A histidine on one of the target's helices stood out at this site, with two helices of the starting binder gathered around it. The target was an N-acetyltransferase domain-containing protein from Gammaproteobacteria, possibly just one domain of it, and the binder was a 65-residue minibinder.

Target: MKIVKVDSSNQHVYMNLAQAYEAEFSKIMQKKPDDNGVFPLDTELGGKVSGYLLYVDGVPAGHTAIANETNNHFEVCDFYVVPFFRKNQVGKSFISTLFKQLGGSWEMKQVEGADHAVKFWRDVVGTYTTENNIKQGYQEDTLDDPQWGIVTRQRFSHE

Starting binder: MKKFRSVEDLSEEELEELERDADLFVDFPRTPKSGPAFVRLSEQLGISPEELSEVIIEIEERRRQ

Every structure and outcome here came from a prediction model, so effects on binding are educated guesses rather than measurements. Each mutant was made from, and compared with, the best design so far, called the reference.

## Mutant 1: smaller side chains

L24S+F28A+S34T+E50S was computed to be unfavorable. The binder's F28 had rested against the target's aromatic F79 and Y80, and alanine reached neither. Binder P29 also lost target F120 and W121. New contacts, including a hydrogen bond from binder S24 to target E24, apparently did not repay the lost hydrophobic packing.

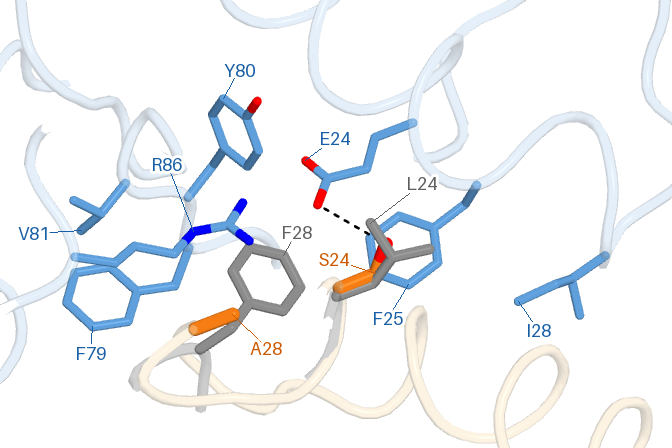
L24S and F28A near target E24, F25, F79 and Y80, with old side chains gray, new ones orange and target residues blue. Throughout, dashed lines are the polar contacts of just the one model drawn; the text follows the consensus of the predictions, so the two can differ.

## Mutant 2: a leucine and an arginine

F25L+P32R was far less likely to bind, by the model. In the reference, binder F25 lay against target I28, and binder P32 grazed target V76 and W148. The mutant could not be placed reliably, leaving no way to divide the blame.

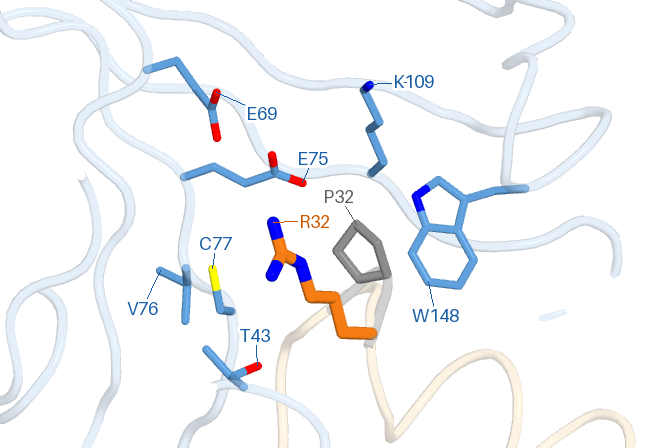
P32R beside target E75, V76, C77 and W148.

## Mutant 3: helix 1 and the loop

D27Q+F28P+T31V+E60D was computed to be strongly unfavorable. Its position on the target was uncertain. Proline removed the ring that met target F79 and Y80 and may have distorted the binder's first helix, though the other edits could have contributed.

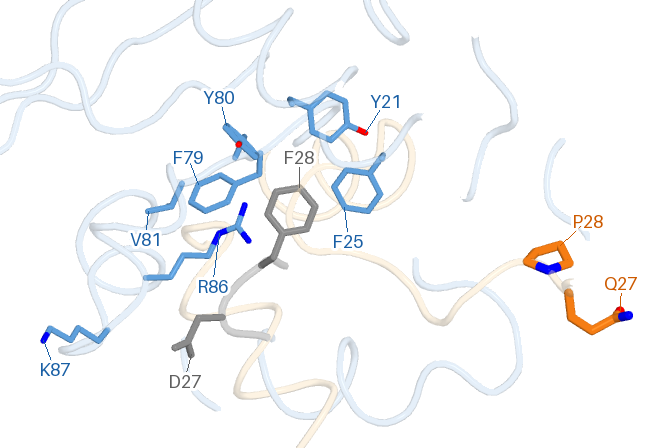
F28P and D27Q near target F79, Y80 and R86, with the mutant laid onto the earlier pose.

## Mutant 4: acidic substitutions

By the model, D27Q+R40E+E50D+S53D was much less likely to bind. No dependable complex emerged. Binder S53 had hydrogen-bonded to the backbone of target D115 and H116, and an aspartate there might be repelled by D115. Binder R40, which had leaned on target I28 and M29, also had its charge reversed.

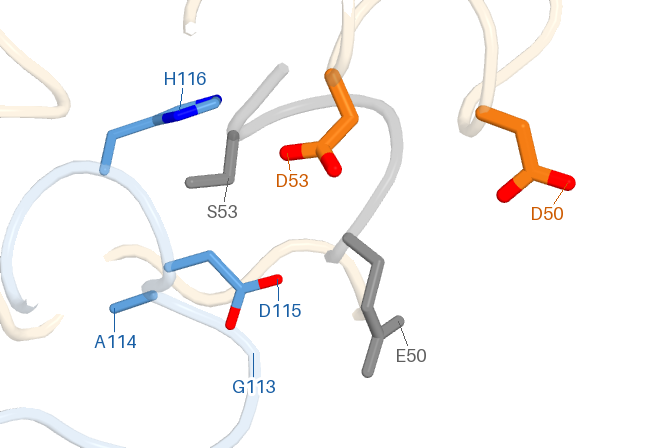
S53D and E50D beside target G113, A114, D115 and H116.

## Mutant 5: positions 21, 28, 30 and 31

D21F+F28M+R30L+T31S was computed to be favorable. The binder's R30 had touched target A117 and made a backbone hydrogen bond to W121. Leucine instead nestled among target F79, I95, F120 and W121, a greasy pocket that plausibly suits it better than a charged residue.

Binder F21 kept the contact with target I28 and added K27, while binder M28 traded target F79 for F25 and R86, keeping Y80. Binder S31 left target C77 to touch F79 and hydrogen-bond with Y21. No edit could be credited alone, and all four went into the new reference.

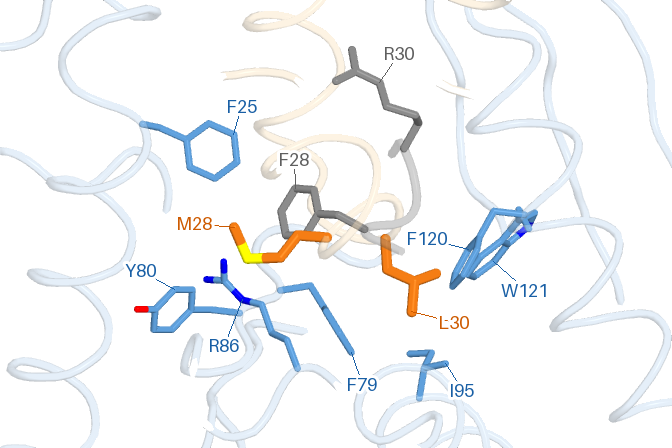
R30L and F28M among target F79, Y80, I95, F120 and W121, with the old binder laid onto the new pose.

## Mutant 6: two arginines

The model rated L41R+I57R far less likely to bind. Binder I57 had covered target D115 and H116, whereas arginine found no stable partner. Binder R41 still touched target I28, but now brought a charge to a hydrophobic contact. Both positions may prefer nonpolar side chains.

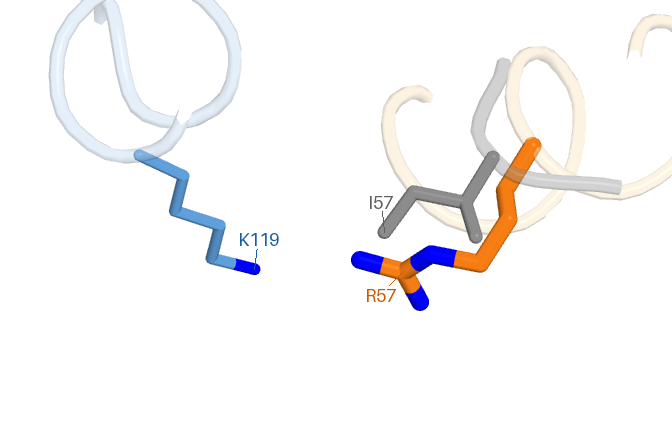
I57R near target K119, with the old binder laid onto the new pose.

## Mutant 7: positions 25, 30, 33 and 38

F25M+L30I+K33A+F38Y was computed to be very unfavorable. Without a trustworthy pose, only the old contacts offered clues. Binder K33 had laid its chain along target Y21, F25 and M29 and formed salt bridges with E22 and D42, a double job beyond alanine. The edits also reshaped binder L30 in its pocket and added a hydroxyl to binder F38, which sat against target V111, G113, A114 and H116.

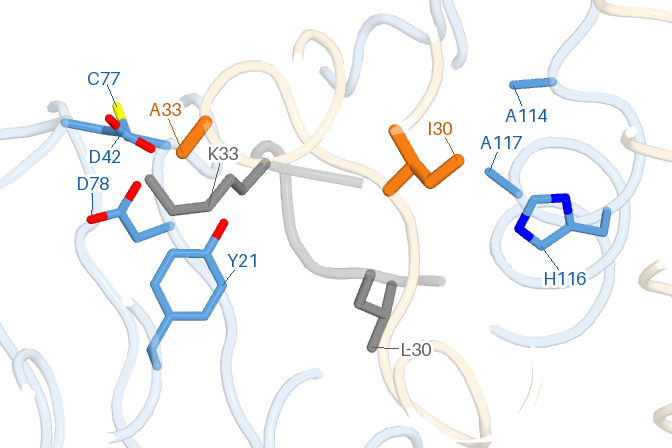
K33A and L30I with target Y21, D42, C77 and D78.

## Mutant 8: polar replacements

F25R+P32N+L41H+E50D came out much less likely to bind, by the model. The prediction settled on no clear arrangement. Binder P32 had lain against target V76, C77, D78 and M108, and binder L41 against target I28. Losing that packing may have mattered, but no single cause could be identified.

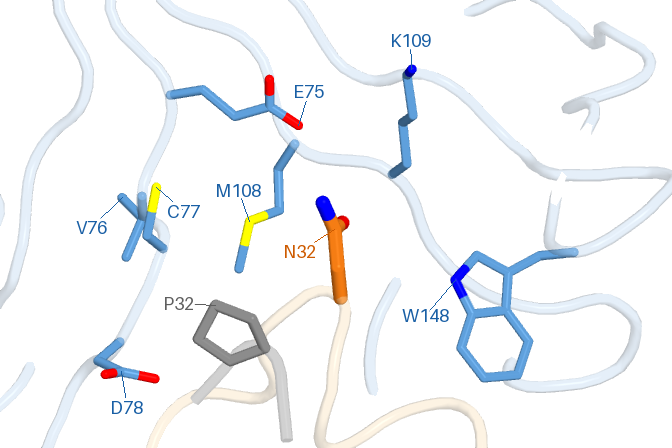
P32N near target V76, C77, D78 and M108, with the mutant laid onto the earlier pose.

## Mutant 9: two hydroxyls

D27T+R40S was computed to be unfavorable. Binder T27 still touched target R86, but lacked aspartate's complementary charge. Binder S40 hydrogen-bonded to the backbone of target I28, giving up arginine's packing against I28 and M29. A long side chain may have been worth more there than the new bond.

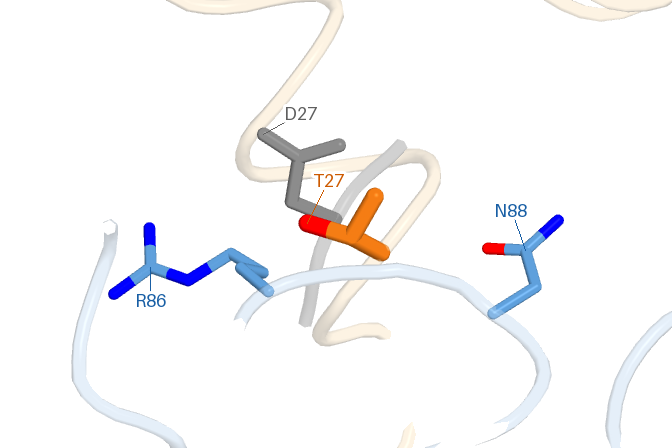
D27T beside target R86 and N88.

## Mutant 10: bulkier side chains

With R20Y+M28Y+P36L+S53Q, binding became far less likely, by the model. Binder Y28 added target V81, and Y20 removed a positive charge near target K27. However, binder L36 lost proline's contact with target W148, Q53 lost serine's hydrogen bonds to target D115 and H116, and binder F38 came away from target V111, G113 and A114. The larger residues may have disturbed a close fit.

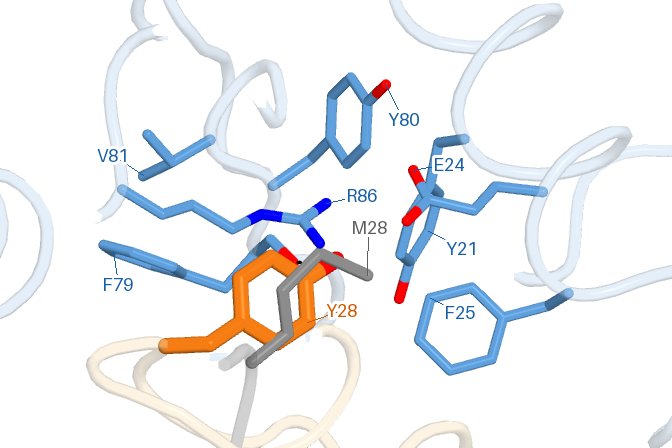
M28Y among target F25, Y80, V81 and R86.

## Mutant 11: three prolines and a lysine

K3E+P29I+P32R+P49R was computed to be strongly favorable. Binder P29 had touched only target F120, while isoleucine spread across H116, A117 and F120. Binder R32 gave up some of proline's packing but formed a salt bridge with target E75 and a backbone-to-backbone hydrogen bond with C77. Unlike proline, arginine has a backbone NH available for such bonds.

Binder R49 kept target G113 and added a hydrogen bond to the backbone of E112, while binder E3 made no lasting contact. The whole set was carried forward. P32R had also appeared in mutant 2, so its effect probably depended on the accompanying residues.

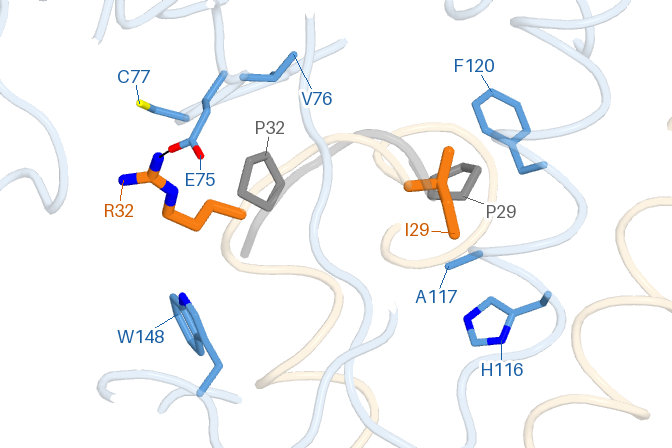
P32R and P29I with target E75, C77, H116, A117 and F120.

## Mutant 12: the edges of the interface

By the model, F25I+R64E was more likely to bind. Binder R64 had sat near the positively charged target K119, and glutamate presumably relieved that repulsion without forming a stable contact itself. Binder position 25 only brushed target H116 before and after, so its contacts explained little. Elsewhere, binder D27 gained a salt bridge with target R86. This mutant became the reference.

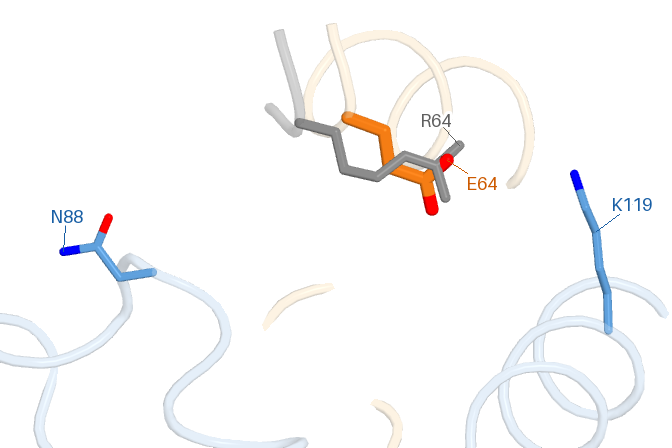
R64E near target N88 and K119.

## Mutant 13: positions 25, 29, 49 and 60

I25F+I29S+R49L+E60Q was computed to be highly unfavorable. Binder S29 barely reached the target surface that isoleucine had covered, and L49 could not replace arginine's hydrogen bond to target E112. The salt bridge from binder D27 to target R86 disappeared too. The edits at 25 and 60 changed only marginal contacts.

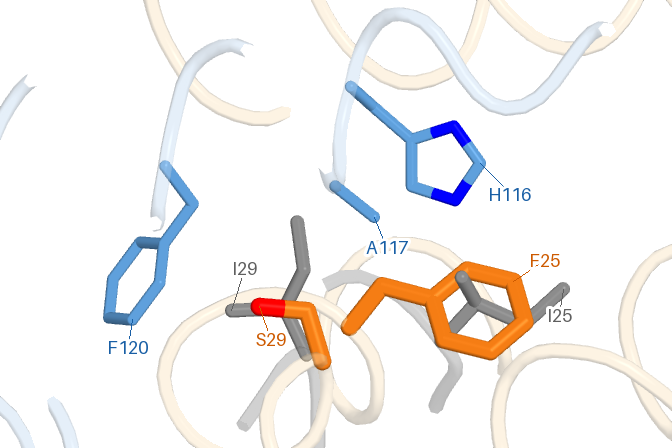
I29S and I25F near target H116, A117 and F120.

## Mutant 14: positions 27, 30, 35 and 37

D27P+L30M+G35R+A37W left the binder far less likely to bind, by the model. Some contacts grew: binder M30 extended to target G91 and K92, and binder R35 reached target K109, V111 and W148. But binder P27 lost the salt bridge to target R86, and W37 lost alanine's contact with target F25. A proline in helix 1 and bulk in helix 2 may have strained the fit.

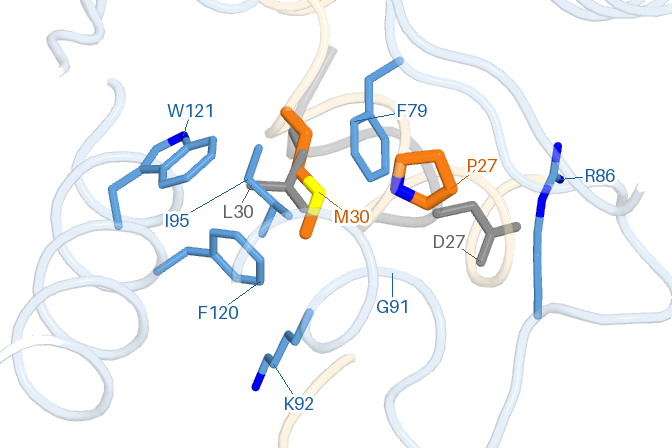
L30M and D27P with target F79, R86, G91, K92, I95 and W121.

## Mutant 15: a serine and a glutamate

The pair I29S+R49E was computed to be unfavorable. Binder S29 retained target F120 but lost H116 and A117. Binder E49 lost the hydrogen bond to target E112 and put a negative charge near that acidic residue. As in mutant 13, positions 29 and 49 changed together, so their contributions could not be separated.

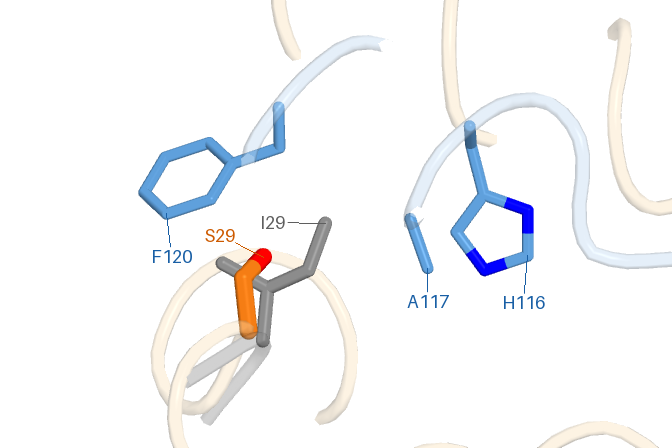
I29S beside target H116, A117 and F120.

## Mutant 16: the start of helix 2

The model found I25Q+R32L+K33N+I56F much less likely to bind. Binder L32 shifted its backbone hydrogen bond from target C77 to K109. Binder N33 bonded to target T43, C77 and D78, but lost lysine's salt bridges with E22 and D42 and its packing on Y21, F25 and M29. Binder Q25 reached target F25, and F56 stayed on target H116. The new contacts seemed a poor exchange for the old anchors.

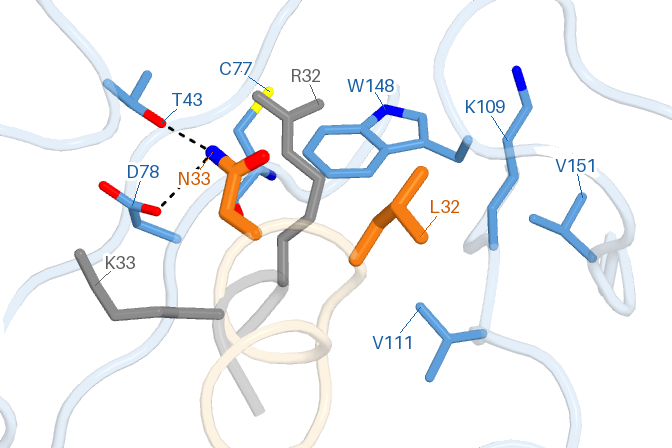
K33N and R32L among target T43, C77, D78, K109 and W148.

## What this target wants

Mutant 12 was the best design overall, with a confidently modelled interface and a far higher predicted likelihood of binding than the start. It carried K3E+D21F+F25I+F28M+P29I+R30L+T31S+P32R+P49R+R64E.

Final binder: MKEFRSVEDLSEEELEELERFADLIVDMILSRKSGPAFVRLSEQLGISREELSEVIIEIEERREQ

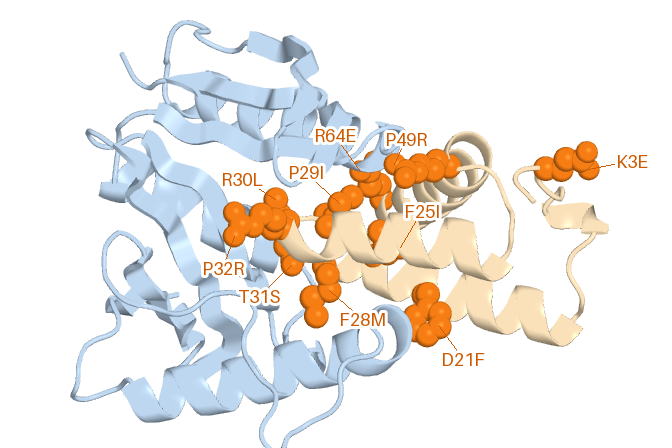
The final complex, with the target pale blue, the binder pale orange and side chains that differ from the start as orange spheres.

Because edits always came in groups, the preferences for individual positions are inferences. The predictions favored a hydrophobic center: binder L30 among target F79, I95, F120 and W121, I29 across target H116, A117 and F120, and M28 against target F25 and Y80. Around it, binder F21, R40 and L41 covered target I28, while F38, I56 and I57 surrounded target H116.

They also favored well-placed polar groups. Binder K33 paired with target E22 and D42, and binder D27 with target R86. Small serines at binder positions 31 and 53 hydrogen-bonded to target Y21 and to D115 and H116, respectively. Arginines at 32 and 49 bonded to the target's backbone at C77 and E112.

The changes to avoid, by the model, were stripping hydrophobic bulk from binder positions 28 and 29, shortening K33 or R40, enlarging S53, putting charge at 41 or 57, and adding proline to helix 1. A positive charge near target K119 also looked unhelpful. New contacts rarely seemed to pay when they cost the binder an existing anchor.